The binder covers a mostly helical surface of an Hpt domain-containing protein from unclassified Acaryochloridaceae, where aromatic and aliphatic side chains lie among acidic residues and histidines. All structures and changes in binding here are predictions, not measurements.

Target sequence: MSLGPIDHHQLQEYSQGDLVFEQELLALFIADTQQHLEQLQGAVTQQEWETAREVAHHIKGASGHVGAQVMSRIAAQLETQSQQQQPLDLLFQDLQTAYTAVILWVANQPQNIIPPG

Starting sequence of the 64-residue minibinder: MTEEERRAEQAAIAAMPKGARRLRAGESADEVIKQFKEQHPEASDDLKDTFERLIKHLAKKLAQ

The two are predicted to dock like this:
């Protein structure tokens, strides 16, 4: 059962008990999602609907693999709203908030996370 | 999703850490990705794409 924004049981499904891979997966998710959020911000600002849909789809999948279920749900909504060319601003803000919660959760875990770079 | 599709997906998921270990051991990202896709042809396209992105990102980080 998850105690925060990351469902550790889901994360362990992917890591198979390999703690090094678990830390790598989380670190790569954080770095990769930072880049995608920058792309999504540009797409939302310029109303680039297909780009927003594609980027949201990628965030949805990556979030699902690490157990970031709140992010995955918001990204799915962004994907749908982009397809329908409906306003994205509030969902994007919600996604950034959920991402920040993941960052804070990772920073406060007893096991160290290997930082990007 | 059928039970066989779920089992194929789970087998592919379980193999992802080994792919990362092969990359860290010096195998090329292209070869790790290629062999993963060949070994798990029934895994979803979403999973194969996610693995590819993860391996490429790890390779870029290791090159720094």
């Amino acid at each position: 059962m998850s105690l925060g924004p990351i469902d550790h049981h889901q994360l362990q499904e992917y890591s198979q008990g390999d703690l090094v891979f678990e830390q790598e997966l989380l670190a790569l998710f954080i770095a990769d999602t930072q880049q995608h959020l920058e792309q999504l911000q540009g797409a939302v600002t310029q109303q680039e609907w297909e780009t927003a849909r594609e980027v949201a789809h990628h965030i949805k999948g990556a979030s699902g693999h690490v157990g970031a279920q709140v992010m995955s749900r918001i990204a799915a909504q962004l994907e749908t709203q982009s397809q329908q060319q409906q306003p994205l601003d509030l969902l994007f803000q919600d996604l950034q908030t959920a991402y920040t919660a993941v960052i804070l959760w990772v920073a406060n875990q007893p096991q160290n996370i290997i930082p990007p770079g | 999703m059928t039970e066989e599709e779920r089992r194929a997906e789970q087998a592919a998921i379980a193999a992802m850490p080994k792919g990362a270990r092969r990359l860290r051991a010096g195998e090329s990202a292209d070869e790790v990705i290629k062999q993963f896709k060949e070994q798990h042809p029934e895994a979803s396209d979403d999973l194969k794409d996610t693995f590819e992105r993860l391996i490429k990102h790890l390779a870029k980080k290791l090159a720094q």

Every change is in the binder and is made on the template, the best design so far. Target residues are labelled as such.

## Design 1

Problem: Do Ile13 to Val and Pro17 to Arg in helix 1, with Gln64 to His at the tail, make association less stable?

Solution: Yes, predicted stability falls. In the template, Ile13 rests on target Tyr14, Pro17 meets target Ser15 and Phe21, and Gln64 has no steady partner. The variant has no reliable pose, so the cause stays open.

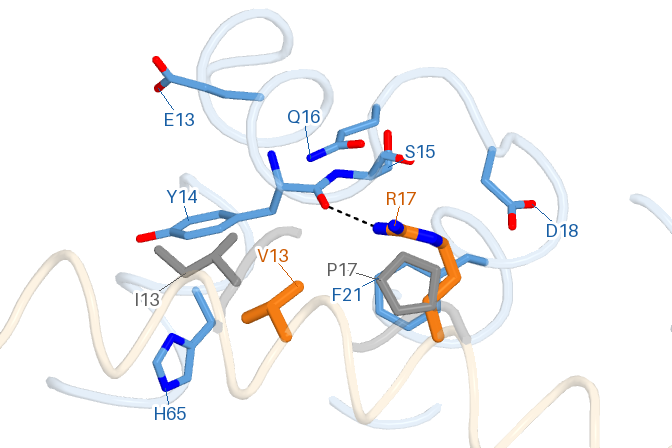
Pro17 to Arg and Ile13 to Val near target Tyr14, Ser15 and Phe21, with old side chains gray, new ones orange and target residues blue. Dashes in these pictures mark polar contacts in a single prediction; the text counts only contacts that most of the models share.

## Design 2

Problem: Which binds more strongly, the template or a variant with Gln10 to Lys, Pro17 to Leu and His57 to Trp?

Solution: The template, by prediction. Its Gln10 hydrogen-bonds to target Glu13, and its His57, in helix 3, lies against target Leu28. The variant cannot be placed confidently. Like design 1, it replaces Pro17, but never alone.

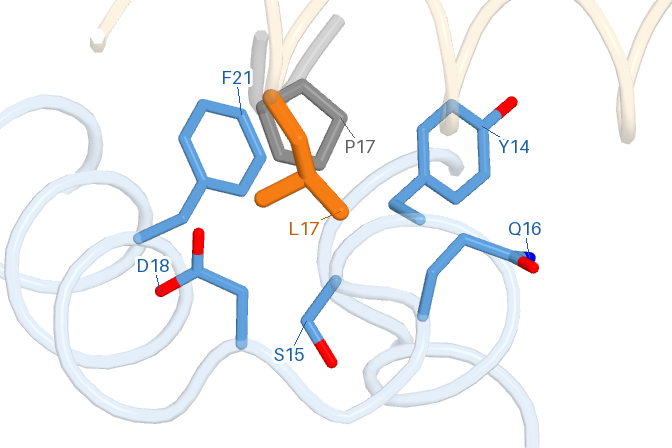
Pro17 to Leu, laid onto the template's pose, near target Ser15 and Phe21.

## Design 3

Problem: Do Ala14 to Leu, Leu54 to Met and His57 to Tyr help or hurt?

Solution: They hurt predicted binding. Ala14 originally touches target Gln16, while Leu54 nestles against target Leu25 and Leu28. Without a dependable new pose, we cannot assign blame.

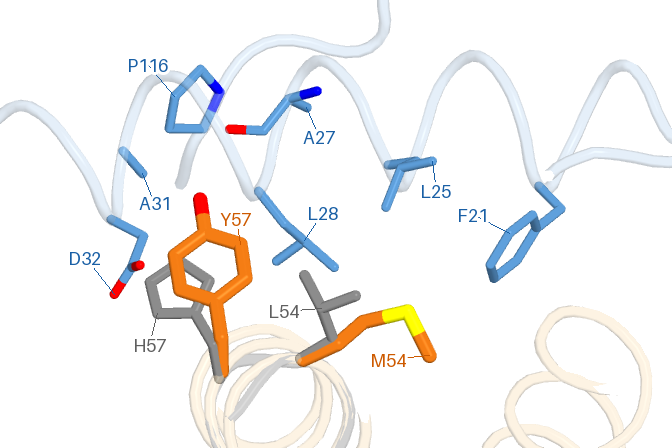
Leu54 to Met and His57 to Tyr, laid onto the template's pose, near target Leu25, Ala27 and Leu28.

## Design 4

Problem: Would you expect Lys61 to Tyr, late in helix 3, to loosen the binder's hold?

Solution: Yes, the modelled hold loosens. Lys61 only grazes target Ala27, and the tyrosine variant has no trustworthy pose. So faint a contact does not explain the loss.

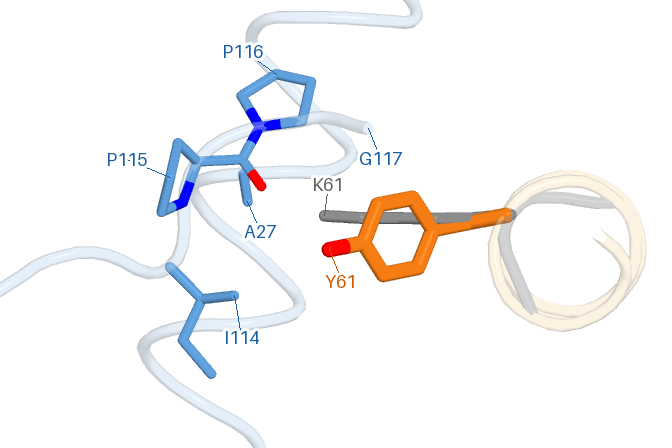
Lys61 to Tyr, laid onto the template's pose, near target Ala27 and Pro116.

## Design 5

Problem: Is His57 to Tyr on its own better, worse or a tie?

Solution: Better, as computed, and it becomes the template. Tyrosine keeps histidine's contact with target Leu28 and also reaches target Ala27. The longer ring probably covers more nonpolar surface, outweighing the loss of binder Thr50's hydrogen bond to target His65. Design 3's setback therefore seems to involve its other changes.

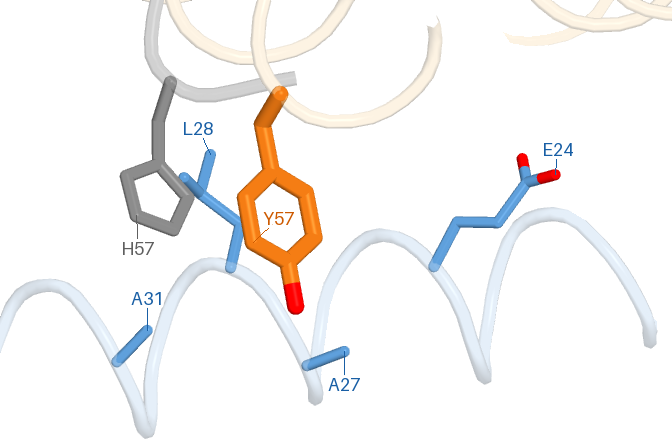
His57 to Tyr beside target Ala27 and Leu28.

## Design 6

Problem: Do Ala8 to Arg and Leu23 to Val in helix 1, with Thr50 to Phe in helix 3, make association less stable?

Solution: No, predicted association becomes far more stable, and all three carry forward. Thr50 has no steady contact in the outgoing template, whereas Phe50 packs against target Leu25, Leu28, Ala62 and His65. Binder Asp46 also gains a hydrogen bond to target His65. Positions 8 and 23 stay off the interface, so a ring filling a largely hydrophobic patch is the likeliest explanation, though it is not tested alone.

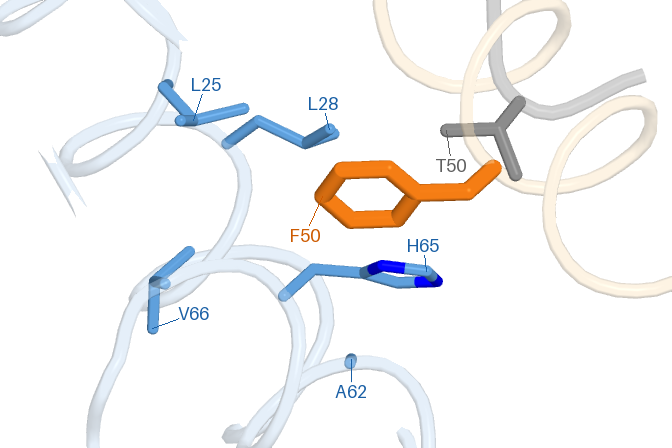
Thr50 to Phe among target Leu25, Leu28, Ala62 and His65.

## Design 7

Problem: Rank Met16 to Ile, Pro17 to Arg and Ala20 to His, all in helix 1, against the template.

Solution: The template is predicted to bind far more strongly. Ile16 keeps target Phe21 but gives up target Tyr14. Arg17 adds a hydrogen bond to that tyrosine's backbone, and His20 reaches beyond Phe21 to target Glu24. That glutamate loses binder Arg24's salt bridge and Leu58's packing, pairing with binder Lys61 instead. The new contacts apparently cannot repay those displaced.

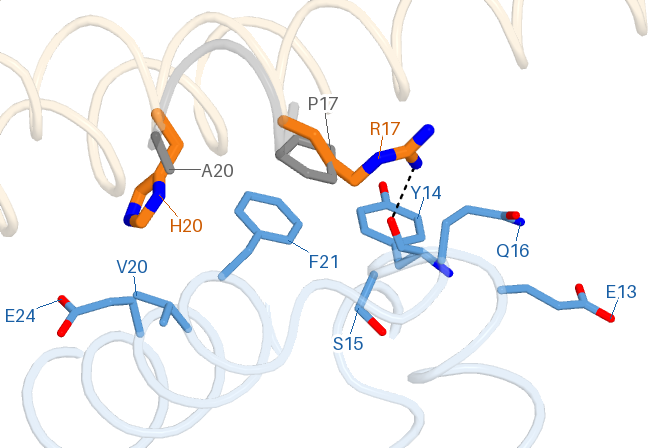
Pro17 to Arg and Ala20 to His near target Tyr14, Phe21 and Glu24.

## Design 8

Problem: Do Ile13 to Val, Ala20 to Val and Arg53 to Met help or hurt?

Solution: They hurt badly in the prediction. The valines retain their respective partners, target Tyr14 and Phe21, though binder Pro17 slips off target Gln16. In helix 3, Met53 touches target Asp32 and His58 but, being neutral, cannot reproduce arginine's salt bridge to Asp32. That loss is a plausible cause, although the valines may contribute.

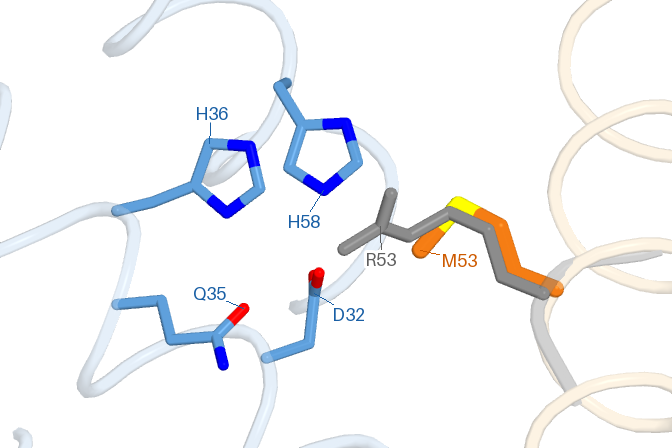
Arg53 to Met beside target Asp32 and His58.

## Design 9

Problem: Would you expect Arg24 to Thr, in helix 1, to loosen the hold?

Solution: Yes, the predicted hold loosens. Arg24 forms salt bridges with target Asp18 and Glu24 and lies along target Val20. Short, uncharged threonine merely brushes Glu24, and binder Phe50 also loses target Ala62. This lone change suggests that the acidic patch favors length and positive charge.

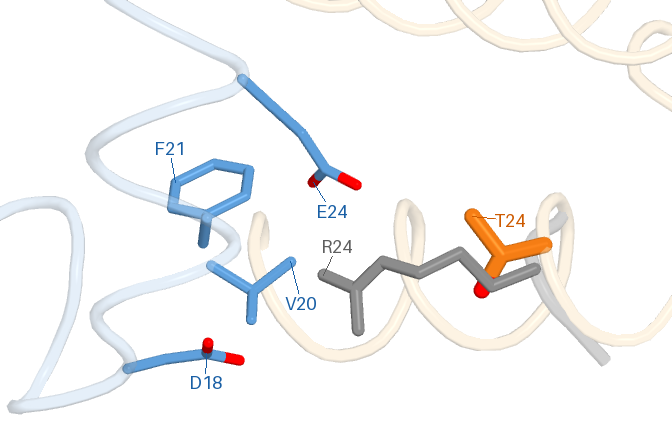
Arg24 to Thr near target Asp18, Val20 and Glu24.

## Design 10

Problem: Is a variant with Ala14 to Gly, Arg24 to Val and Tyr57 to Met better, worse or a tie?

Solution: Far worse, by prediction, with no credible pose. It removes the methyl group next to target Gln16, the charge pairing with target Asp18 and Glu24, and the ring over target Ala27 and Leu28. Glycine may also weaken helix 1. We cannot separate these effects.

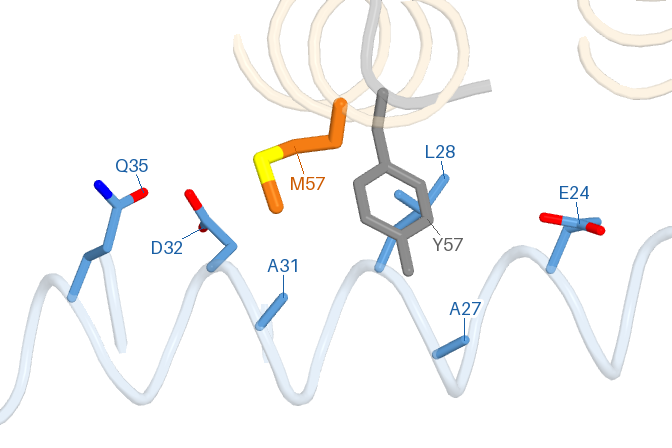
Tyr57 to Met near target Ala27 and Leu28.

## Design 11

Problem: Do Ala14 to Tyr, Met16 to Tyr and Pro17 to Asn make association less stable?

Solution: Yes, computed stability drops. Both new tyrosines keep their predecessors' partners, and binder Ile13 gains target Glu13. Asn17 still touches target Phe21 but trades target Ser15 and Gln16 for a hydrogen bond to target Asp18. Proline's compact fit may be worth more than that bond, though the bulky tyrosines could also be responsible.

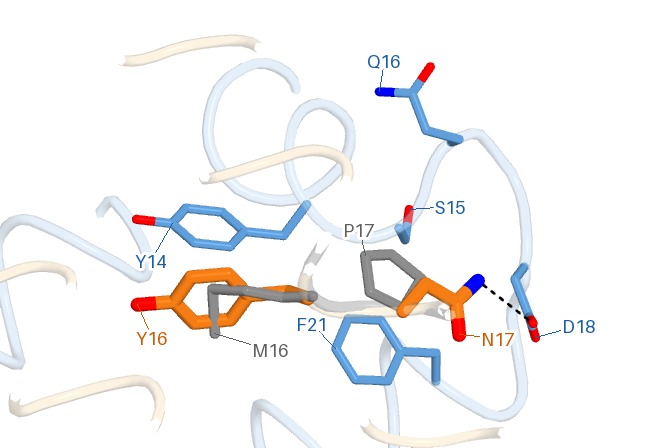
Pro17 to Asn and Met16 to Tyr near target Tyr14, Asp18 and Phe21.

## Design 12

Problem: Which binds more strongly, the template or a helix 3 variant with Leu54 to Gln, Tyr57 to Phe and Leu58 to Phe?

Solution: The template is predicted to lead by a wide margin. Phe57 keeps target Ala27 and Leu28, and Phe58 keeps target Glu24. Gln54 loses target Phe21 and sets a polar amide against target Leu25 and Leu28, probably a poor match. Binder Phe50 also loses target Leu28 and Ala62, and binder Arg24 its bridge to target Glu24.

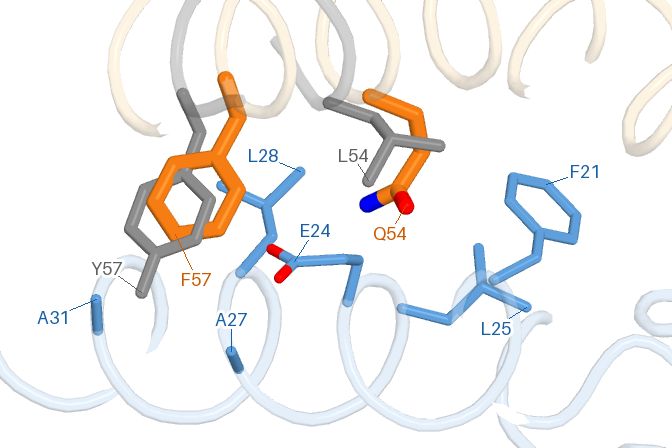
Leu54 to Gln and Tyr57 to Phe near target Phe21, Leu25, Ala27 and Leu28.

## Design 13

Problem: Do Gln10 to Lys in helix 1, with Gln35 to Glu and Lys37 to Phe in helix 2, help or hurt?

Solution: They help predicted binding, giving a new template. None of these positions has a steady contact beforehand, and afterwards only Lys10 skims the target, at Glu13. Binder Arg53 gains target His58, while Phe50 loses target Ala62. Charge attraction or a steadier binder fold might contribute, but the contacts leave the gain largely unexplained.

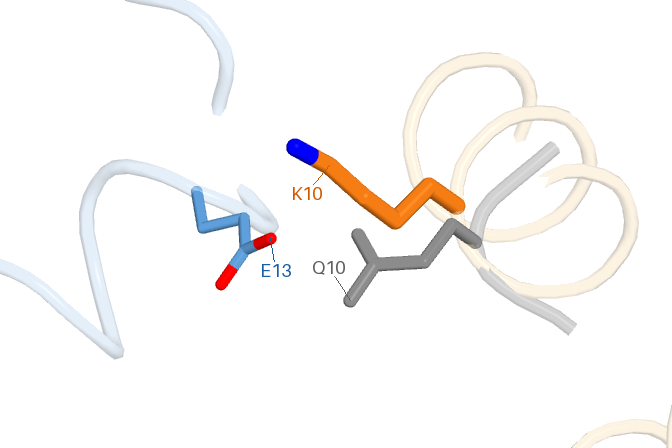
Gln10 to Lys near target Glu13.

## Design 14

Problem: Would you expect Ala14 to His, Met16 to Trp and Tyr57 to Trp to loosen the hold?

Solution: Yes, the modelled hold loosens greatly. His14 keeps target Gln16, and Trp57 adds target Glu24. Trp16 leaves target Tyr14 and reaches target Leu25 and His65. Binder Leu47 and Phe50 also lose target Tyr14, and Asp46's hydrogen bond moves from target His65 to target His57. The added bulk seems to disrupt packing around that tyrosine.

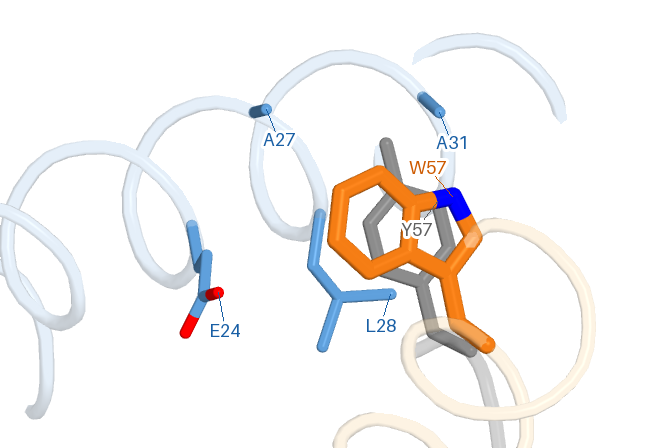
Tyr57 to Trp near target Glu24, Ala27 and Leu28.

## Design 15

Problem: Is a variant with Arg21 to Trp, Asp46 to Tyr and Phe50 to Asp better, worse or a tie?

Solution: Far worse, as computed, and its pose is uncertain. Arg21's salt bridge to target Asp18 and Asp46's hydrogen bond to target His65 both lose their side chains. Asp50 would bring charge to where phenylalanine covers target Tyr14, Leu25 and Leu28. Any of these could be costly.

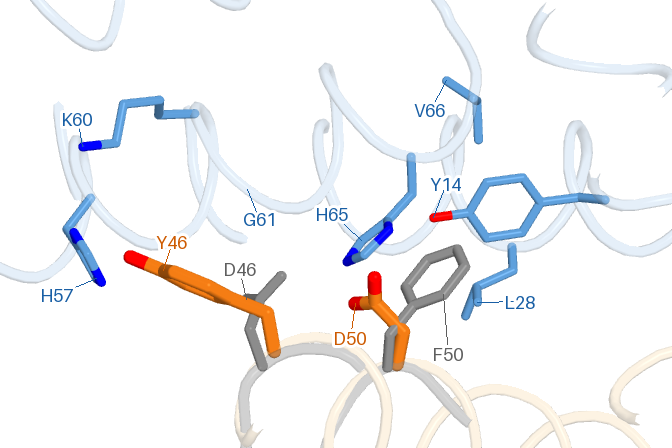
Phe50 to Asp and Asp46 to Tyr, laid onto the template's pose, near target Tyr14, Leu28 and His65.

## Design 16

Problem: Does Tyr57 to Val make association less stable?

Solution: Yes, predicted stability declines. Valine touches target Leu28 but, like the original histidine, misses target Ala27. Binder Phe50 loses target Leu28 and Arg53 loses target His58, while Pro17 gains target Asp18. Hydrophobicity alone seems insufficient at position 57; reach probably matters too.

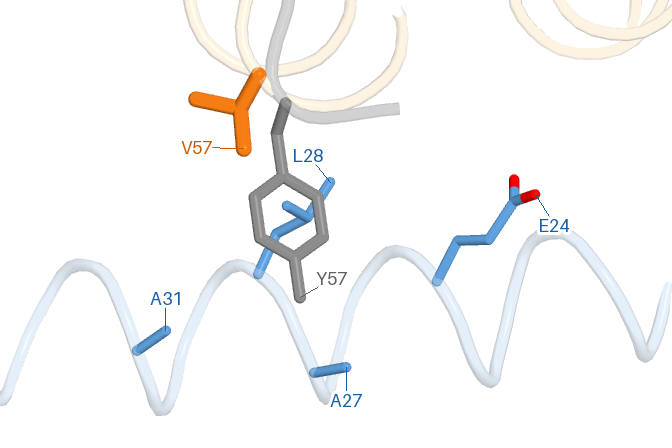
Tyr57 to Val near target Ala27 and Leu28.

## Design 17

Problem: Rank Ile13 to Leu, Arg21 to Tyr and Arg24 to Trp against the template.

Solution: The template is predicted to bind much more strongly. The variant has no convincing pose. Neutral rings cannot replace the arginines' salt bridges to target Asp18 and Glu24, a likely cost, although reshaping position 13 against target Tyr14 may also matter.

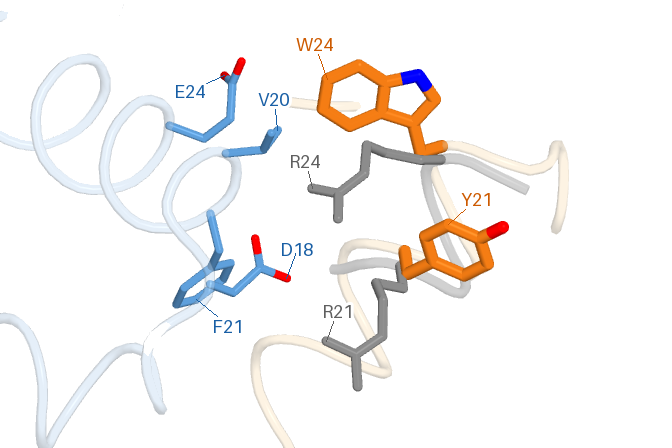
Arg24 to Trp and Arg21 to Tyr near target Asp18, Val20 and Glu24.

## What this target wants

Design 13 is the best overall, with a confidently modelled interface and far better predicted binding than the start. It combines Tyr57 from design 5, Arg8, Val23 and Phe50 from design 6, and its own Lys10, Glu35 and Phe37.

Final sequence: MTEEERRREKAAIAAMPKGARRVRAGESADEVIKEFFEQHPEASDDLKDFFERLIKYLAKKLAQ

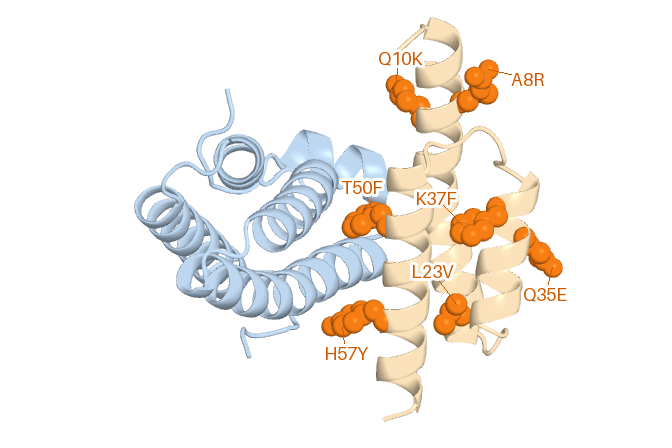
The final complex, with the target pale blue, the binder pale orange and side chains that differ from the start as orange spheres.

The predictions favor a hydrophobic center on helix 3: an aromatic ring at position 50 and leucine at 54 against target Leu25 and Leu28, with tyrosine at 57 reaching target Ala27. From helix 1, Ile13, Met16, Pro17 and Ala20 fit around target Tyr14 and Phe21, with Ala14 against target Gln16.

Around this center, they favor complementary polar partners: Arg21 and Arg24 for target Asp18 and Glu24, Arg53 for target Asp32, and Asp46 for target His65.

Single changes argue against threonine at 24, valine at 57 and tyrosine at 61. Grouped changes suggest, less firmly, avoiding polar side chains at 50 and 54, extra bulk at 14, 16 and 20, replacement of Pro17, and loss of the arginines that pair with the target's acids.